Substitutions in a minibinder against acyl-CoA thioesterase

The target is acyl-CoA thioesterase from Allobacillus.

Target sequence: MKQISYIPNFEEWKKEFTYYIPIKVRFSETDMFGHVNNVSTFIYFEEARTSFIEEHKIFGELTGSVENVPVVSDLQCDYLKQMYFGQTIKLYCKIQQLGRSSMDIHYMATDEKDDICLTGRGRVVQINAKTGKSTPFSEEQLKIMESTKD

Starting binder sequence: MELTNRNRYGDVARRMRIEADPDDFDSIRVSIEPLVDVDEETRRRLARDARELAERLRALARELGGSPGFALLFIDKLMRRLVEEEGFELR

All structures and binding effects here are model predictions, so experiments might show something different.

1. The first design changes the binder by R to M at position 14, V to A at 83 and F to L at 88. R14, in the first strand, hydrogen-bonds to target N38 and pairs backbones with target Y79; V83 and F88 contact target V39. Computed binding is essentially unchanged, and the starting design stays. In a shifted pose, M14 keeps only the Y79 contacts, A83 scarcely reaches V39, and L88 meets target N37. The surviving backbone pairing may explain the tolerance.

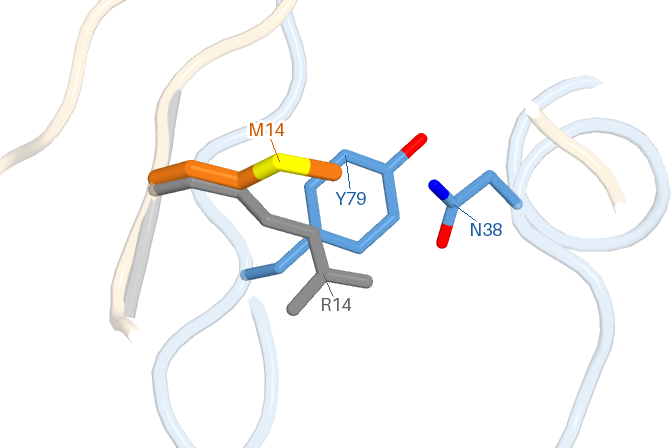
R to M at position 14 beside target N38 and Y79, with the old side chain gray, the new one orange and target residues blue. Throughout, dashed lines are the polar contacts of just the one model drawn; a bond that most other predictions lack is treated as absent in the text.

2. The substitution is V to A at position 12, a loop residue that grazes target Y79. The modelled interface holds level, and the design is set aside. A12 has no lasting contact, so the valine probably contributes little.

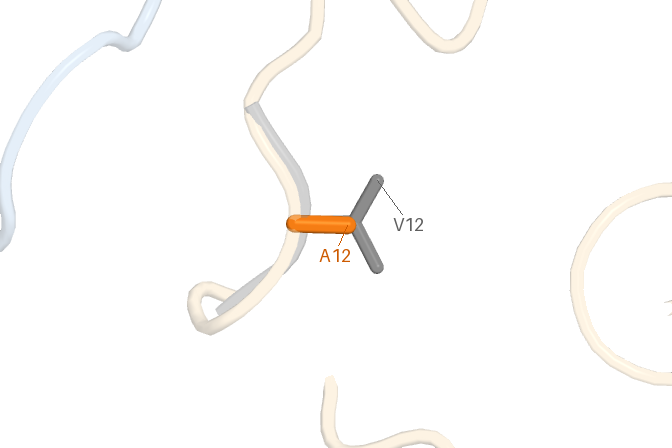
V to A at position 12, with no target residue near enough to draw.

3. This design combines R to I at position 15 with V to Y at 36. Strand residue R15 lies against target Q76 and forms a salt bridge with target D78; loop residue V36 has no steady contact. Computed binding goes down sharply. The binder can no longer be placed reliably, and the two effects cannot be separated.

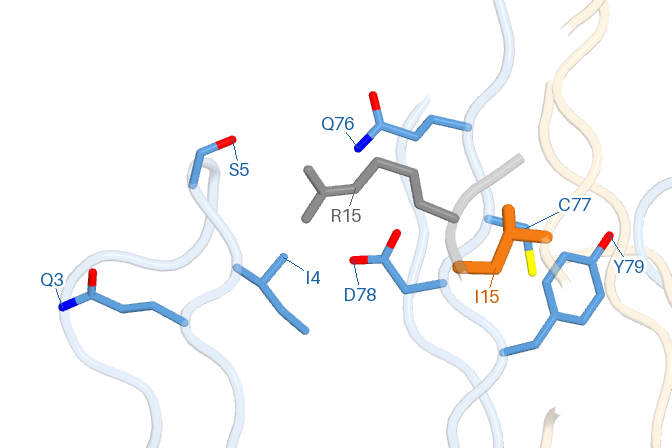
R to I at position 15, laid onto the earlier pose near target Q76, C77 and D78.

4. R to A at position 15 removes the same side chain from target Q76 and D78. Computed binding stays about level, leaving the start as the best design so far. The pose shifts and A15 only brushes the target strand, which suggests the salt bridge is dispensable.

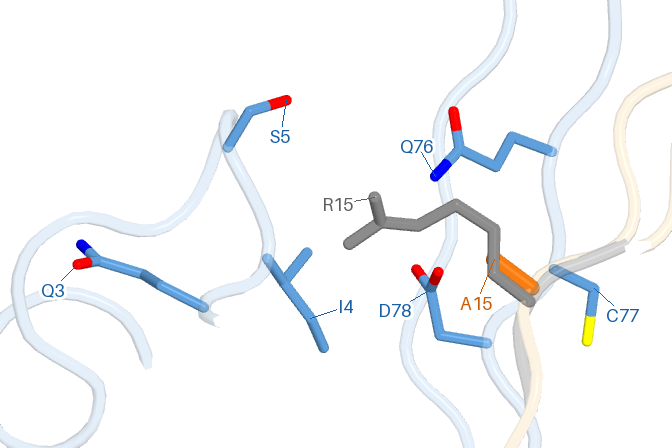
R to A at position 15, near target Q76, C77 and D78.

5. Next is I to L at position 75, in the second helix, where isoleucine touches target S73. The modelled interface improves, and the substitution is carried forward. The leucine contacts target V72, S73, D74 and L75, and its backbone hydrogen-bonds to that of V72. Branching farther from the backbone probably lets it settle closer to this strand.

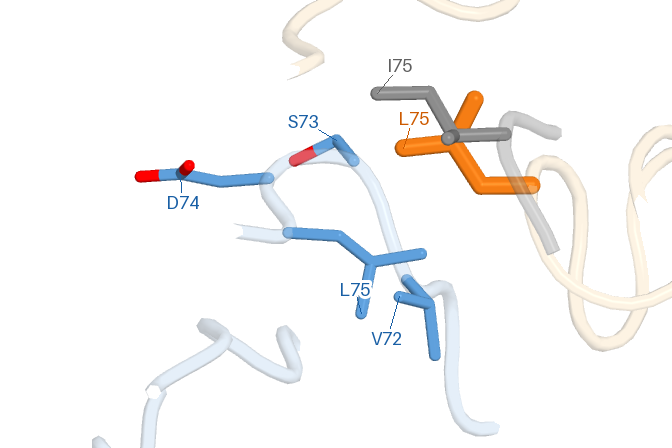
I to L at position 75, against target V72, S73, D74 and L75.

6. R to H at position 14 alters a residue that now contacts only target Y79. There is no real change in computed binding, so arginine stays. H14 keeps the backbone pairing and adds a hydrogen bond to target N38, apparently worth little overall.

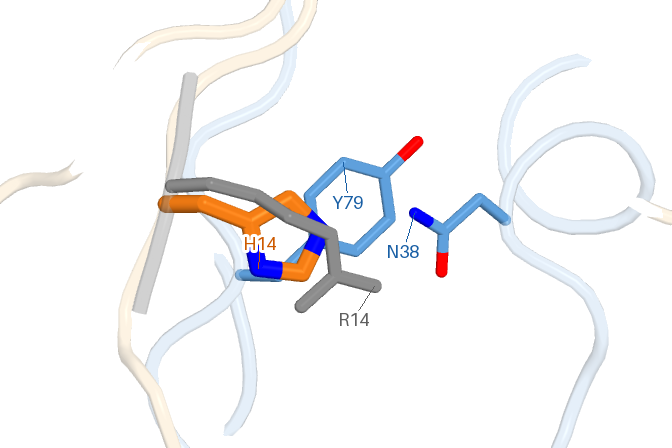
R to H at position 14, beside target N38 and Y79.

7. L to T at position 90 changes a loop residue in faint contact with target N37 and N38. The modelled interface is comparable, and leucine remains. T90 just skims target V39, consistent with a peripheral position.

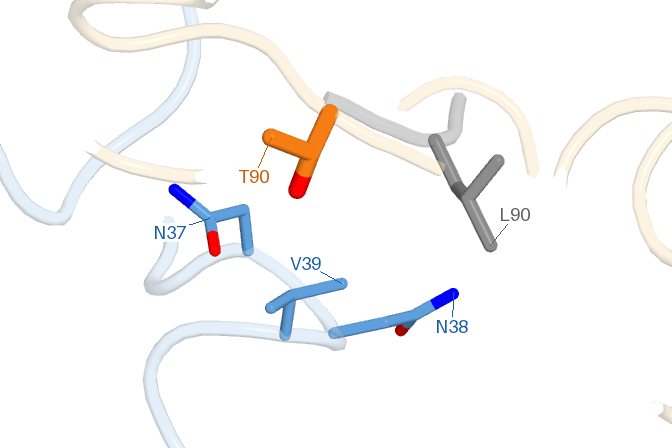
L to T at position 90, near target N37, N38 and V39.

8. L to V at position 72 shortens a loop side chain resting on target V69. Computed binding holds steady, and the substitution is not kept. The valine reaches the same partner, so a smaller hydrophobic residue seems sufficient.

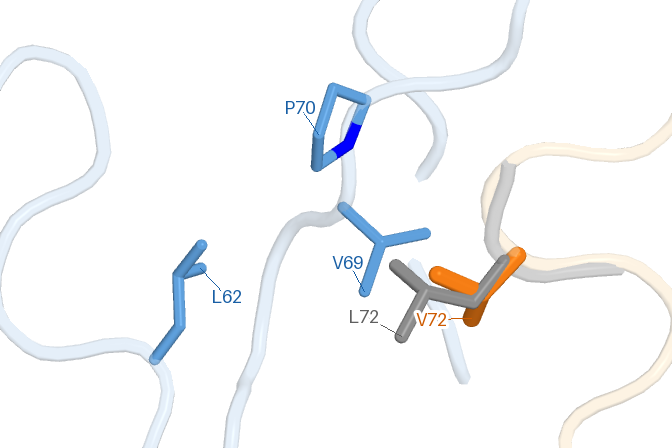
L to V at position 72, near target L62, V69 and P70.

9. R to F at position 14 comes with V to L at 83, in the second helix. The old residues touch target Y79 and V39, respectively. Computed binding goes up, making this the best design so far. The pose shifts, F14 adds contact with target N38, and L83 spans target V39 and I43. Broader hydrophobic packing is a plausible cause, though neither substitution is isolated.

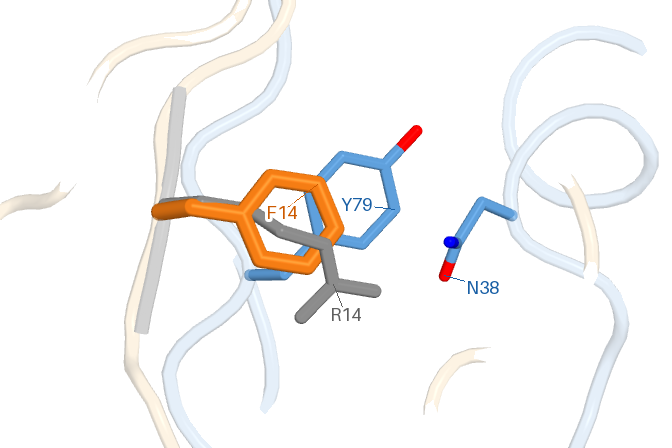
R to F at position 14, beside target N38 and Y79.

10. F to V at position 74 replaces a ring in the second helix that covers target V71 and V72. The modelled interface deteriorates. The new valine has no stable contact, and binder L72 and L73 lose their hold on target P70. Valine is probably too short to reach this hydrophobic patch.

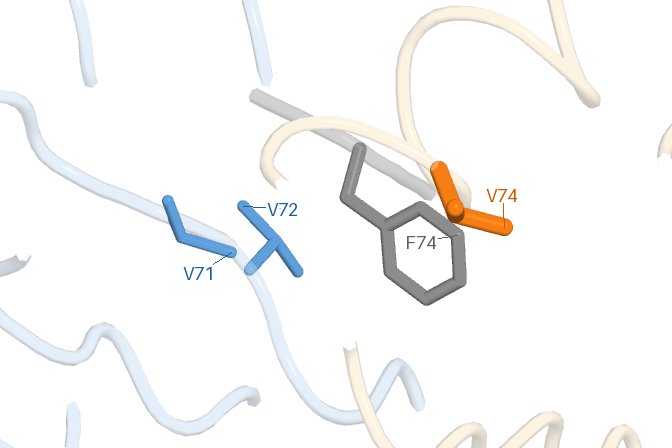
F to V at position 74, near target V71 and V72.

11. L to Q at position 75 changes the residue lying along target V72 through L75. Computed binding goes down by a large margin. Glutamine only grazes target V72, and the backbone hydrogen bonds to target V72 and P70 disappear. A polar amide likely suits this largely hydrophobic site poorly.

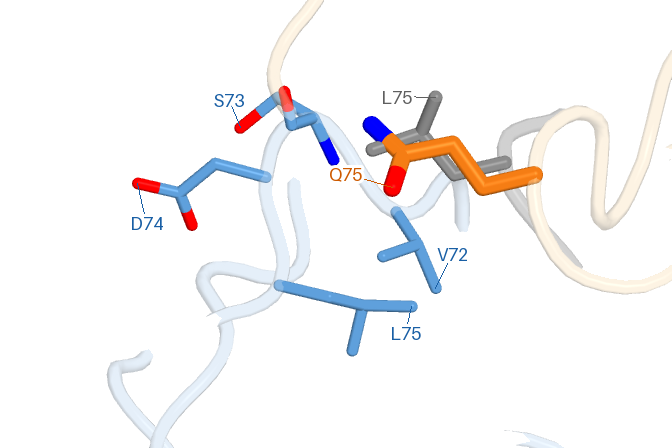
L to Q at position 75, near target V72, S73, D74 and L75.

12. R to L at position 15 replaces the partner of target Q76 and D78. The modelled interface deteriorates severely, and no dependable pose emerges. Since alanine is tolerated in design 4, hydrophobic bulk beside these polar residues is a likelier cause than the missing salt bridge alone.

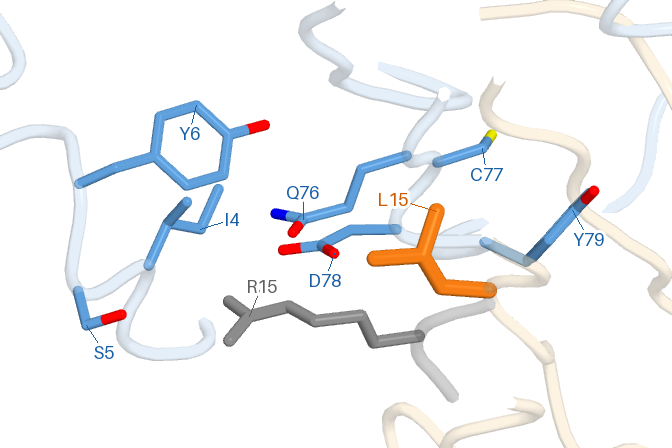
R to L at position 15, laid onto the earlier pose near target Q76, C77 and D78.

13. This design pairs F to I at position 14 with L to F at 75. The old phenylalanine touches target N38 and Y79, and the leucine target V72 through L75. Computed binding goes down. I14 loses the N38 contact, while F75 loses target S73, D74 and the backbone bond to target V72. The ring may be too bulky at 75, but either substitution could be responsible.

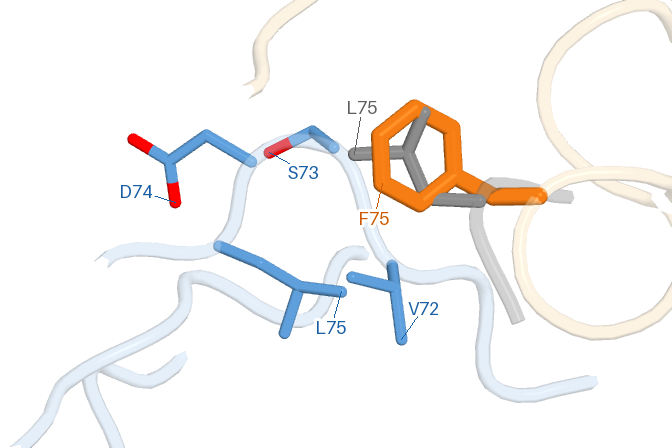
L to F at position 75, near target V72, S73, D74 and L75.

14. R to F at position 15 puts a ring where arginine meets target Q76 and D78. Computed binding goes down steeply. No trustworthy pose is available to inspect, but the result again suggests that large hydrophobic residues are unsuitable here.

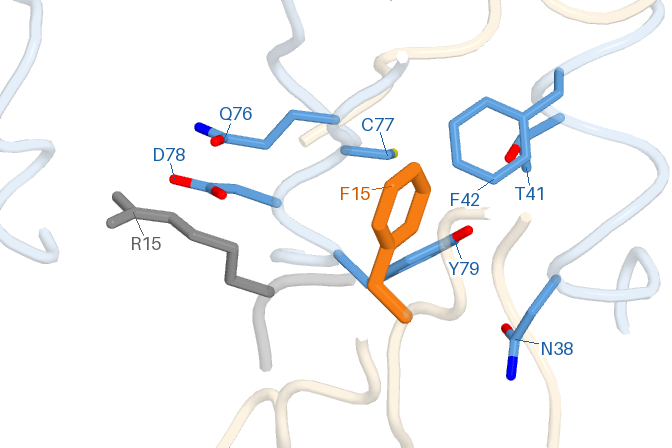
R to F at position 15, laid onto the earlier pose near target F42, Q76, D78 and Y79.

15. Three substitutions come together: N to D at position 5, A to P at 13 and M to L at 79. Loop residue N5 brushes target D31, A13 touches target L80, and helical M79 contacts target V39 and F42. The modelled interface improves, and all three are carried forward. P13 adds target M1, L79 keeps both partners, and binder T4 and R6 gain hydrogen bonds to target N38 and D31. A better-seated N-terminal loop may outweigh repulsion between D5 and target D31, though no single substitution can be credited.

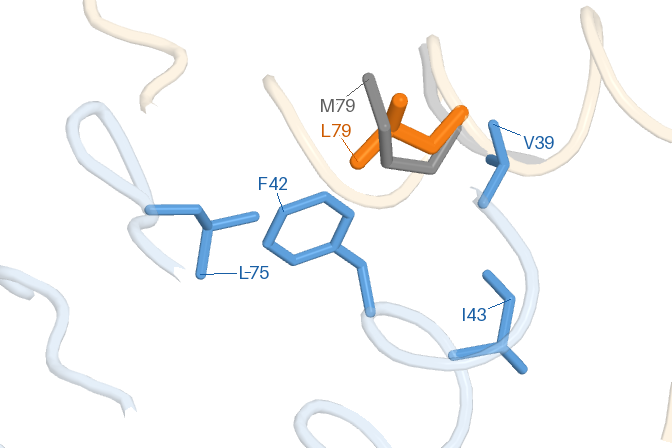
M to L at position 79, near target V39, F42, I43 and L75.

16. The substitutions are N to E at position 7, A to F at 20 and K to R at 77. Loop residue N7 hydrogen-bonds to target D31 and touches target F33, A20 pairs backbones with target S73, and K77 has no steady partner. Against the best design so far, the modelled interface deteriorates. E7 and F20 still touch the target but lose those hydrogen bonds, and R77 remains unengaged. Charge repulsion at 7 or crowding at 20 could explain it.

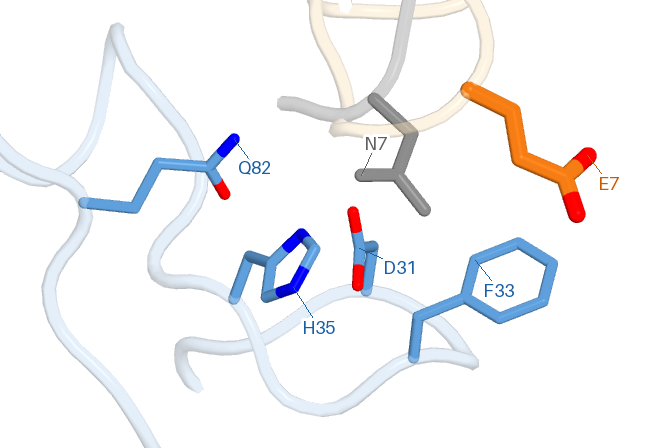
N to E at position 7, near target D31, F33, H35 and Q82.

17. E to T at position 19 accompanies A to V at 71. Strand residue E19 sits against the similarly charged target D74, and loop residue A71 skims target P70 and V71. Computed binding hardly moves, and neither is kept. T19 still touches D74 and the new valine stays marginal. The contacts do not explain why removing the repulsion brings no gain.

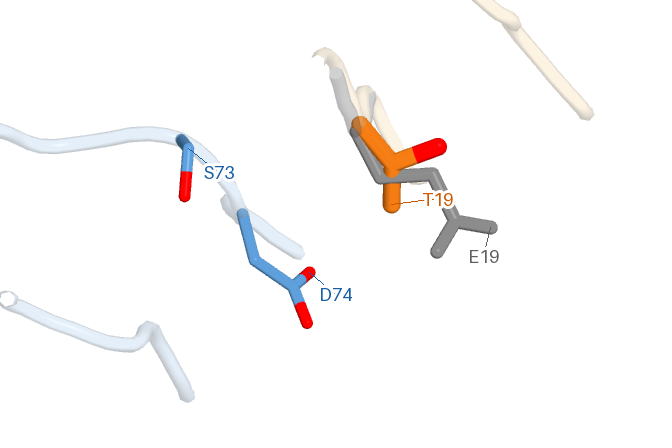
E to T at position 19, beside target S73 and D74.

18. F to M at position 14 replaces the ring touching target N38 and Y79. The modelled interface is about as good as before, so phenylalanine stays. M14 loses N38 but still packs and pairs with Y79. The ring seems inessential, which hints that L83 matters more in design 9.

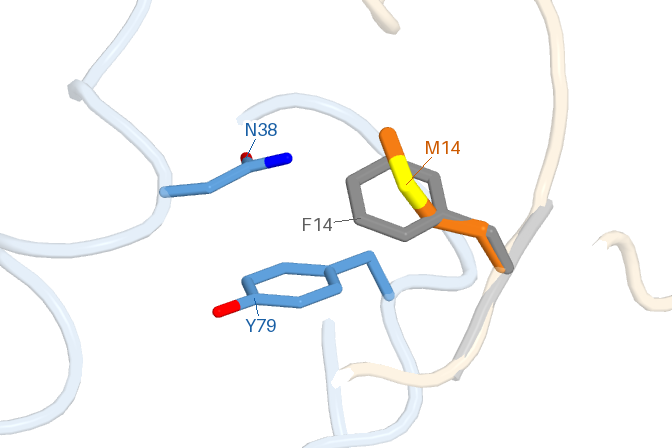
F to M at position 14, beside target N38 and Y79.

Design 15 is the best overall, with a confidently modelled interface and computed binding far above the start. It carries D5, P13, F14, L75, L79 and L83.

Final binder sequence: MELTDRNRYGDVPFRMRIEADPDDFDSIRVSIEPLVDVDEETRRRLARDARELAERLRALARELGGSPGFALLFLDKLLRRLLEEEGFELR

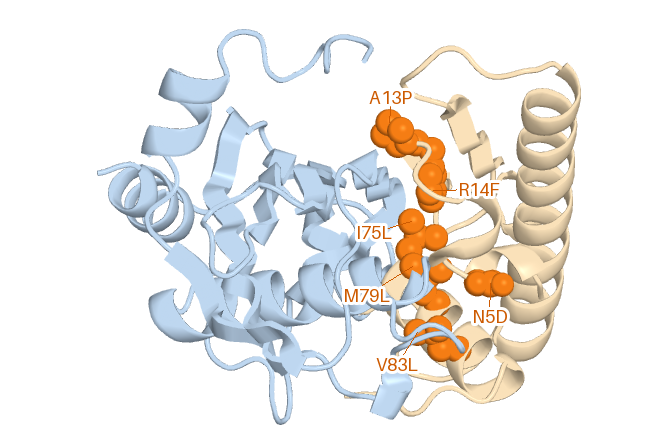
The final complex, with the target pale blue, the binder pale orange and side chains that differ from the start as orange spheres.

The predictions favor a binder strand, positions 14 to 20, that pairs its backbone with target Y79, C77, L75 and S73. Position 14 accepts arginine, histidine, methionine or phenylalanine. Position 15 accepts arginine or alanine, but large hydrophobic residues there are strongly disfavored. The favored design also holds its N-terminal loop against target D31 and N38 through hydrogen bonds.

On the second helix, the predictions favor a large hydrophobic residue such as phenylalanine at 74, leucine at 75 against target V72 through L75, and hydrophobic side chains at 79 and 83 over target V39, F42 and I43. Binder D76 and R80 form salt bridges with target R49 and E46, though their importance is untested. The changes to avoid, as modelled, are hydrophobic bulk at 15, a short side chain at 74 and a polar one at 75. Glutamate at 7 and phenylalanine at 20 or 75 are also suspect, though each is seen only in combination.